A nanobody against a DUF4177 domain-containing protein

The surface that this nanobody covers on its target, a DUF4177 domain-containing protein from Geodermatophilaceae, is made of beta strands and their adjoining loops. It offers an aromatic patch, with an acidic loop to one side and polar strand residues to the other.

Target sequence: MPAPARAPGLGGLGWATGYRLGVPTWEYASVITANDAESQRAGVSVKLPGGQSERQQGDTSSVLNRLGSEGWELVSYHSSGAGTWGFEQFWLKRQSGS

Starting nanobody: QVKLQESGGGLVQPGESLTLSCAVSVRDLPVFPMGWYRQAPGKQREMVASISFRGNAKYLDSVKGRFTVSRDNTKNTVKLQMNSLKPEDTAIYYCNARIIEDNSLLEYWGQGTQVTVSS

Predicted starting complex, target first:
Amino acid sequence: MPAPARAPGLGGLGWATGYRLGVPTWEYASVITANDAESQRAGVSVKLPGGQSERQQGDTSSVLNRLGSEGWELVSYHSSGAGTWGFEQFWLKRQSGS
Amino acid sequence: QVKLQESGGGLVQPGESLTLSCAVSVRDLPVFPMGWYRQAPGKQREMVASISFRGNAKYLDSVKGRFTVSRDNTKNTVKLQMNSLKPEDTAIYYCNARIIEDNSLLEYWGQGTQVTVSS
Repeated sequence: MPAPARAPGLGGLGWATGYRLGVPTWEYASVITANDAESQRAGVSVKLPGGQSERQQGDTSSVLNRLGSEGWELVSYHSSGAGTWGFEQFWLKRQSGS
Repeated sequence: QVKLQESGGGLVQPGESLTLSCAVSVRDLPVFPMGWYRQAPGKQREMVASISFRGNAKYLDSVKGRFTVSRDNTKNTVKLQMNSLKPEDTAIYYCNARIIEDNSLLEYWGQGTQVTVSS
């Protein structure tokens, strides 16, 4: 934009003011899965920004799709475990704000 | 904060029994196997027994039939009943747990309890 600008659509041009708009800010969520293969116990938990880890109903795919419908994008995957147990961690981001 | 507290070690004669106990203070879901490891002087730490959340146990071959691991999920404790003890069972015994805390996997060890079987 040339010269100082005001908010679009209000008439008149703003000049030479510093930009604060257009810098994305991000918030992050994590999803984990935990299971013990011998017991076939599966658990999915979600931690949202500012919240505590909360157990979810449903499988991993359904939880990730629900978060996707709320604007979350998967950005990182990590797993660990031995033959009888497993742990997975998914990190998701979305743009903060209104 | 999670802590593991072990008890029950001591000095015994061959053929005698001991019961080790480990209490785990938890806030999050302890869904992974818990267990007991041991380390004798000059040796690497080895798994002795593990027990899943539902009570399925696995054992080091040399202790099968003599040792029994059990778990109380309402008290978050794990126990190791050691029968027919032999001098080669002499070691420091450690409790181990993996706990999910704040969506992270953390591994905890107890301080160890000495078991000595006289030769």

All structures and outcomes here are computed rather than measured, with the effect of each mutant inferred from how a predictive model rates its interface. Residues are numbered sequentially along each chain, not by an antibody scheme.

In the starting complex, the binder's Phe32 and Pro33 in CDR1 and Arg98, Ile100 and Leu105 in CDR3 gather around the target's Trp85 and Phe87. CDR2 faces the target's Asp36 and Glu38, while binder Asp102 and Asn103 reach the strands around target Lys47. Each mutant is made from, and compared with, the best design so far, called the parent. All mutations are in the binder.

Leu29Tyr + Ser52Asp + Ser104Ile underperforms the starting design in silico by a wide margin. None of the replaced residues makes more than a glancing contact, and the mutant cannot be placed reliably on the target, so its new contacts are unknown. Because Ser52 lies near the target's Asp36 and Glu38, an aspartate there may be repelled.

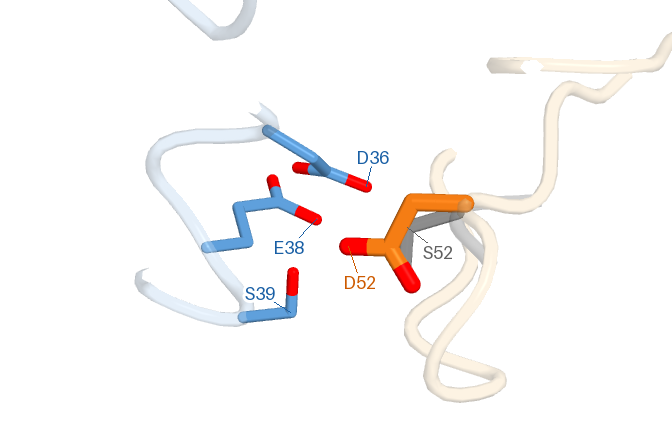
Ser52Asp is overlaid on the parent's pose, with the old side chain in gray, the new one in orange and target Asp36, Glu38 and Ser39 in blue. Each close-up shows one of several predicted models, with close polar atoms joined by dashes; the description keeps to bonds found in a majority of the models.

With Pro33Thr + Phe53Ile + Leu105Ala, predicted affinity falls steeply. In the parent, Pro33 rests on target Trp85, Leu105 lies against both Trp85 and Phe87, and the backbone of Phe53 hydrogen-bonds to target Asp36. Alanine offers the aromatic rings much less nonpolar surface than leucine, which could help explain why no clear binding mode emerges.

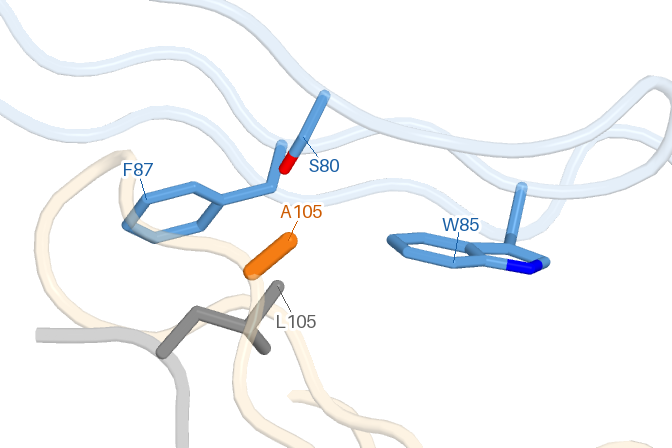
Leu105Ala is shown on the parent's pose beside target Ser80, Trp85 and Phe87.

For Ser52Thr + Asn56Arg + Lys58Glu, the predicted effect is positive. Where Ser52 only grazed the acidic loop, Thr52 sits against target Glu38 and hydrogen-bonds to it. Arg56 turns the simple contact between Asn56 and Glu38 into a salt bridge, while Glu58 gives up the bridge that Lys58 made and has no lasting partner. The charge pairing thus moves along CDR2 and gains a supporting hydrogen bond, a plausible source of the improvement, although the mutations cannot be judged separately. This mutant becomes the parent.

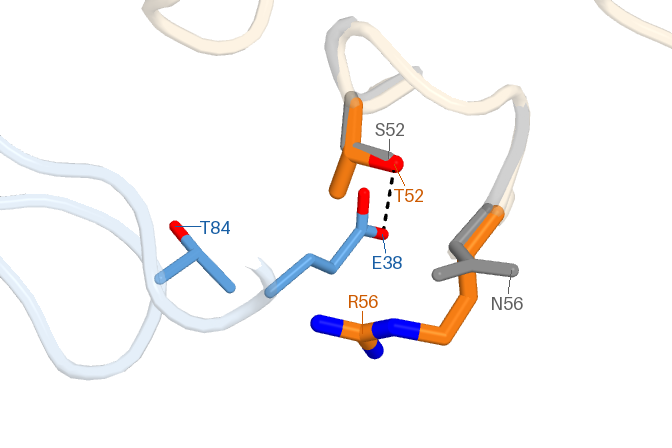
Ser52Thr and Asn56Arg appear with target Glu38 and Thr84, the earlier binder laid onto the mutant's pose.

Computed binding goes down sharply with Pro33Phe + Leu105Gly. Both original residues touch target Trp85, and the mutant has no dependable pose. Glycine removes the side chain that also covered target Phe87 and makes CDR3 more flexible, while phenylalanine may be too large for the space that proline occupied.

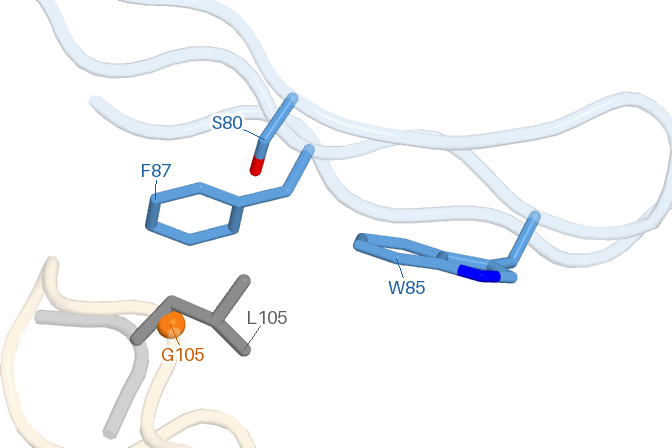
Leu105Gly is superimposed on the parent's pose near target Ser80, Trp85 and Phe87.

Asp102Ser + Asn103Pro has a strongly negative predicted effect. The parent's Asp102 forms a salt bridge with target Lys47. Its neighbor Asn103 nestles against the target's Ile32 and Lys47, hydrogen-bonds to the target's Ser30 and Ser53, and uses its backbone to bond to target Gln89. Serine lacks the charge, and proline has neither a side-chain amide nor a backbone NH, so much of this network is probably lost.

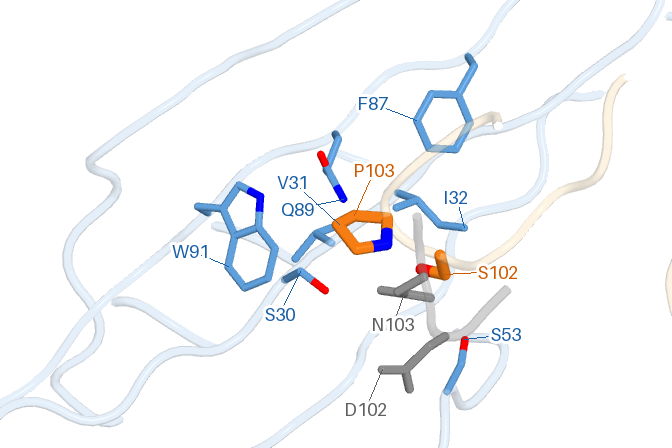
Asn103Pro and Asp102Ser are laid onto the parent's pose among target Ser30, Val31, Ile32, Ser53, Phe87, Gln89 and Trp91.

Predicted affinity falls far below the parent's with Ile100Asp + Asp102His. Ile100 makes nonpolar contact with the target's Ile32 and Phe87, where a carboxylate would be costly to shield from water. Histidine, for its part, cannot supply the negative charge that pairs with target Lys47. Either change could account for the lack of a settled complex.

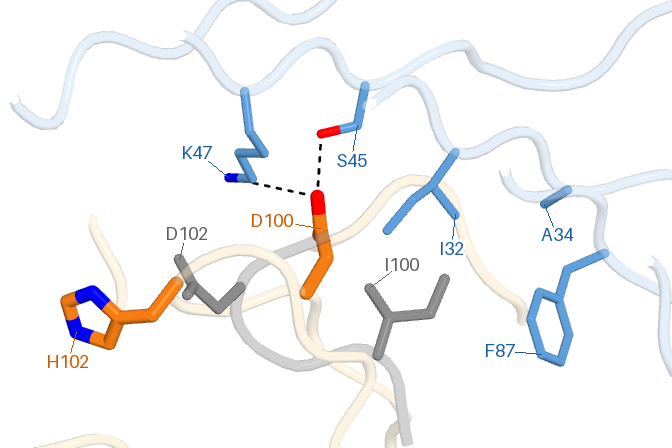
Ile100Asp and Asp102His are drawn with target Ile32, Ala34, Ser45, Lys47 and Phe87.

The mutant Pro33Arg + Ser104Thr greatly underperforms in silico. In this parent, Ser104 hydrogen-bonds to target Gln89 and Pro33 still leans on target Trp85. A long, charged arginine may fit poorly in place of a compact ring, and threonine, though it keeps the hydroxyl, adds a branch that could disturb the CDR3 turn. The modelled complex is too uncertain to decide between these readings.

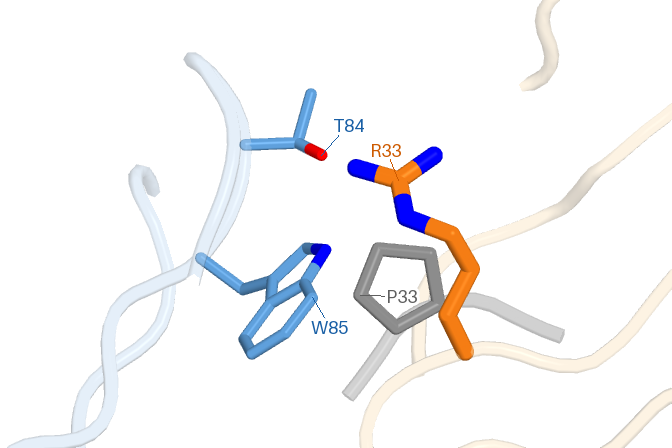
Pro33Arg is placed on the parent's pose next to target Thr84 and Trp85.

With Asn103Asp + Leu105Phe, computed binding goes down markedly. Aspartate has nearly the shape of asparagine, but its side chain cannot donate hydrogen bonds, which may matter at the target's Ser30 and Ser53. Phenylalanine keeps position 105 hydrophobic, yet a flat ring need not fit against target Trp85 and Phe87 as a branched leucine does.

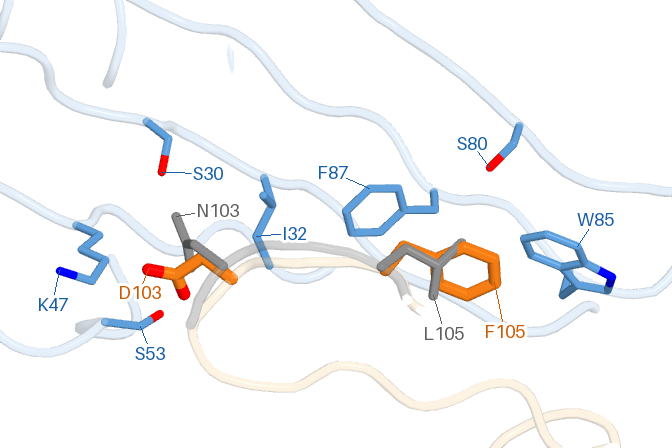
Asn103Asp and Leu105Phe are overlaid on the parent's pose with target Ser30, Ile32, Lys47, Ser53, Ser80, Trp85 and Phe87.

The predicted effect of Pro33Tyr + Asn103Leu is large and negative. Leucine could in principle preserve the contact of Asn103 with target Ile32, but its side chain offers nothing to the nearby serines. Tyrosine meanwhile puts a bulky ring where proline met target Trp85. Lost hydrogen bonds and crowding are both plausible causes.

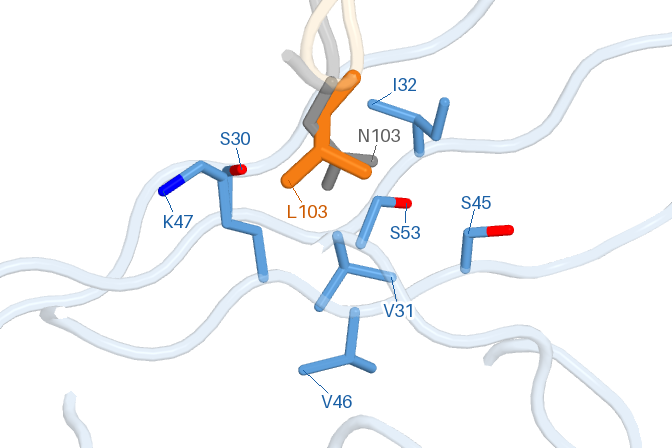
Asn103Leu is shown on the parent's pose amid target Ser30, Val31, Ile32, Ser45, Val46, Lys47 and Ser53.

For Arg54Ser + Arg98Tyr + Ser104Glu, predicted affinity falls heavily. The parent's Arg54 lies against target Glu38, Arg98 against target Trp85, and Ser104 bonds to target Gln89. Besides altering each of these contacting residues, the mutations make the binder more negative, which may be unfavorable near an acidic loop. No reliable pose shows which effect dominates.

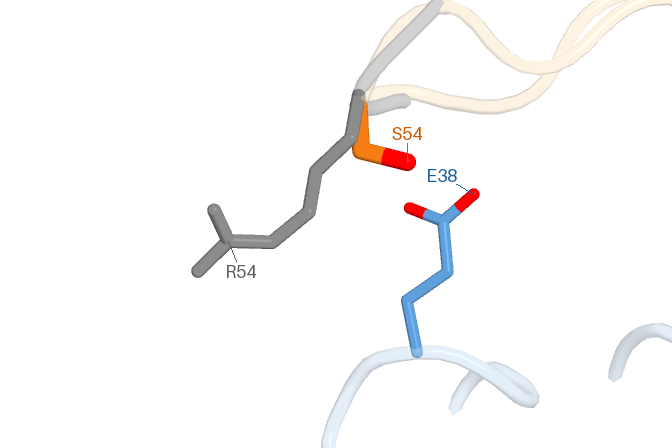
Arg54Ser is superimposed on the parent's pose beside target Glu38.

Phe53Trp + Asn103Ser underperforms the parent severely in silico. The binder's Phe53 only brushes target Asp36 in this parent, so the contacts say little about tryptophan there. Serine keeps position 103 polar, but is probably too short to span the partners of the asparagine amide while also touching the target's Ile32 and Lys47.

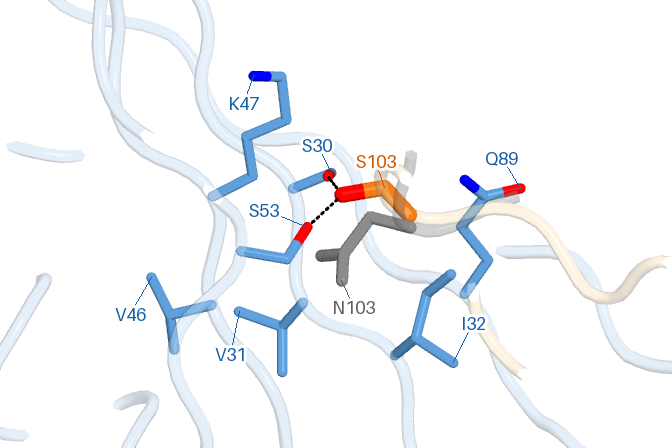
Asn103Ser appears with target Ser30, Val31, Ile32, Val46, Lys47, Ser53 and Gln89.

With Phe53Ser + Ser104Asn, computed binding goes up. The binder's new Ser53 hydrogen-bonds to target Asp36, which the phenylalanine scarcely reached, and Asn104 maintains the hydrogen bond that Ser104 made to target Gln89. A small hydroxyl side chain would be expected to suit an acidic loop better than a hydrophobic ring, though the asparagine may contribute too. Both mutations pass into the new parent.

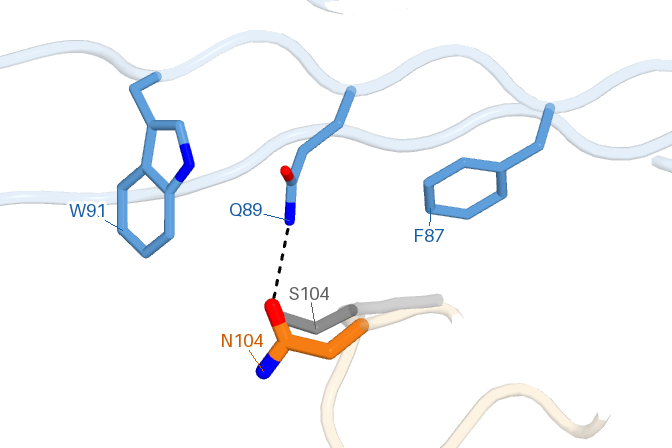
Ser104Asn is drawn with target Phe87, Gln89 and Trp91.

Asn104Lys + Leu105Asp sends computed binding far down. Lysine replaces the amide at the position that bonds to target Gln89, and aspartate brings a charge to where leucine covered target Trp85 and Phe87. Aromatic faces are poor partners for a carboxylate, which is a likely reason, though not an isolated one, that the mutant finds no well-defined position.

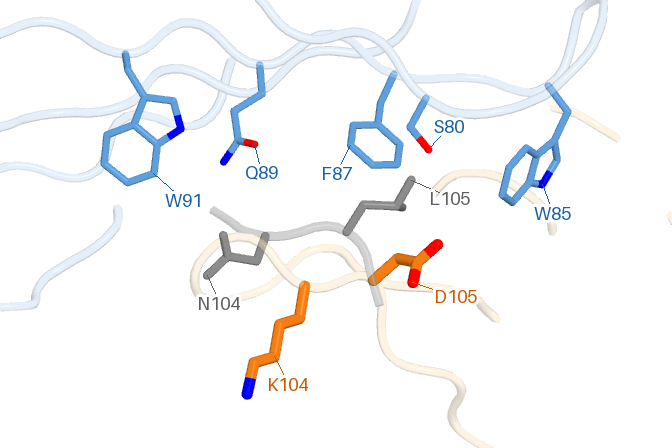
Leu105Asp and Asn104Lys are shown with target Ser80, Trp85, Phe87, Gln89 and Trp91.

The mutant Pro33Val + Arg54Gly outperforms the parent in silico. Pro33 touched the target's Thr84 and Trp85, and valine, also compact and nonpolar, keeps the contact with Trp85. Gly54 merely skims the acidic loop where arginine lay against target Glu38. The interface shifts elsewhere as well: binder Phe32 gains contact with target Asn35, Thr52 leaves Glu38 and its hydrogen bond to settle against target Asp36 and Thr84, and Ile100 loses touch with target Ile32. Glycine's flexibility and the removal of proline may let the loops seat differently, but this mixture of gains and losses gives no single explanation. The mutant is carried forward as the parent.

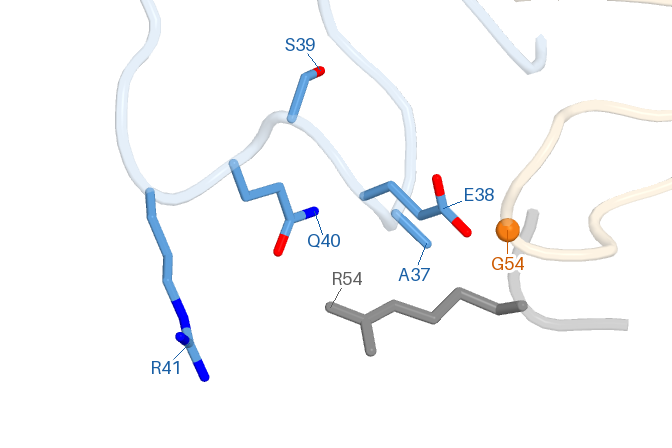
Arg54Gly appears alongside target Ala37, Glu38, Ser39, Gln40 and Arg41.

For Pro30Asp + Ala57Thr, the predicted effect is strongly negative. The binder's Pro30 has no persistent contact with the target, and Ala57 hardly reaches target Thr84. The contacts do not explain this result, although a change in loop shape is possible.

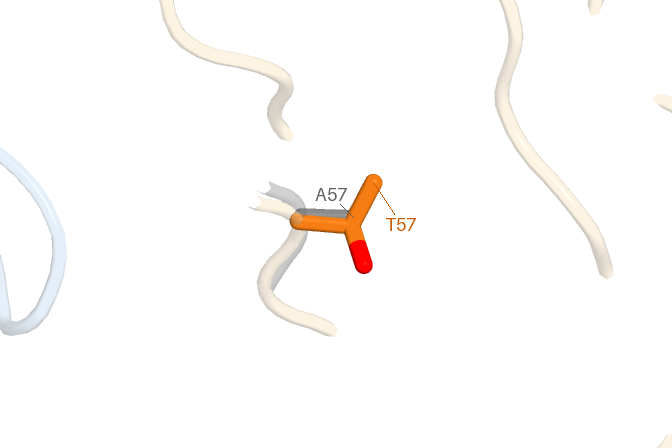
Ala57Thr is laid onto the parent's pose, with no target residue near enough to be drawn.

Predicted affinity falls a long way with Arg56Asn + Asn103Tyr. In this parent Arg56 rests on target Thr84 and no longer pairs with Glu38, while the hydrogen bonds of Asn103 extend to the backbone of target Ser45. Tyrosine is probably too large for that closely fitted site. Asparagine at position 56 was compatible with a defined pose in the starting design, which casts more suspicion on the tyrosine without proving the case.

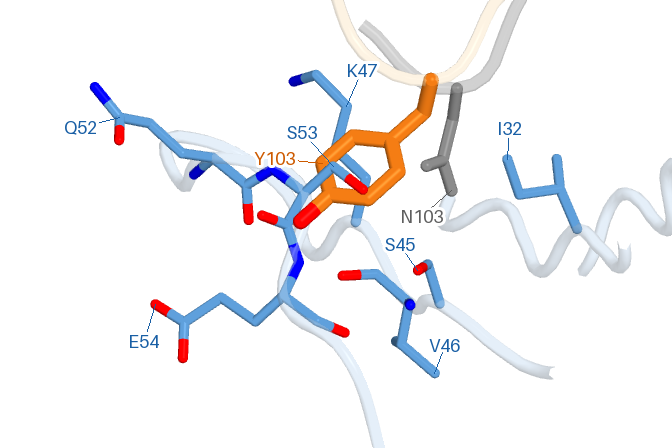
Asn103Tyr is overlaid on the parent's pose among target Ile32, Ser45, Val46, Lys47, Gln52, Ser53 and Glu54.

With Thr52Leu + Leu105Tyr, computed binding goes down steeply. The parent's Thr52 fits against the target's Asp36, Thr84 and Trp85, and Leu105 against Trp85 and Phe87. Both replacements are larger, so crowding around the tryptophan may be why the mutant cannot be placed with any certainty.

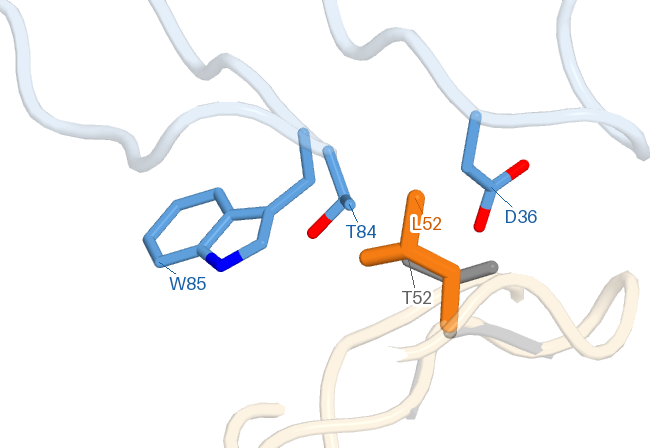
Thr52Leu is shown on the parent's pose with target Asp36, Thr84 and Trp85.

The best design overall carries Pro33Val + Ser52Thr + Phe53Ser + Arg54Gly + Asn56Arg + Lys58Glu + Ser104Asn. It far outperforms the starting nanobody in silico, and its interface is predicted with moderate confidence.

Final nanobody: QVKLQESGGGLVQPGESLTLSCAVSVRDLPVFVMGWYRQAPGKQREMVASITSGGRAEYLDSVKGRFTVSRDNTKNTVKLQMNSLKPEDTAIYYCNARIIEDNNLLEYWGQGTQVTVSS

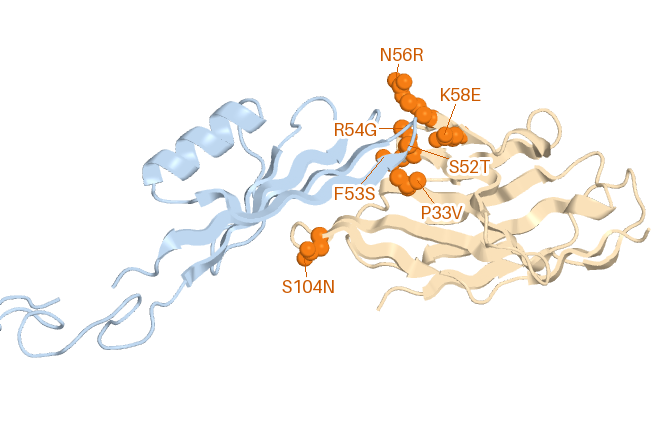
The whole final complex is shown with the target in pale blue, the binder in pale orange and the side chains that differ from the start as orange spheres.

Since every mutant combines mutations, the preferences of individual positions remain inferences. The predictions favor a closely fitted cover for the target's Trp85 and Phe87, supplied by the binder's Phe32, Arg98, Ile100 and Leu105, with a compact nonpolar valine or proline at position 33. Mutants with a smaller, aromatic or charged residue at 105, or a large one at 33, all fare much worse.

On the polar strands, the predictions favor an acidic residue at binder position 102 opposite target Lys47, and asparagine at 103, whose amide suits the hydroxyls and backbone around the target's Ser30, Ser45 and Ser53. No mutant that replaces this asparagine holds up, even with aspartate or serine. At binder position 104, either serine or asparagine can bond to target Gln89.

Toward the target's acidic loop, the predictions favor small CDR2 residues, with threonine at 52, a hydrogen-bonding serine at 53 and glycine at 54, accompanied by arginine at 56. They argue against an acidic or bulky residue at 52, carboxylates against the aromatic patch, and any loss of the hydrogen-bond network around Asn103.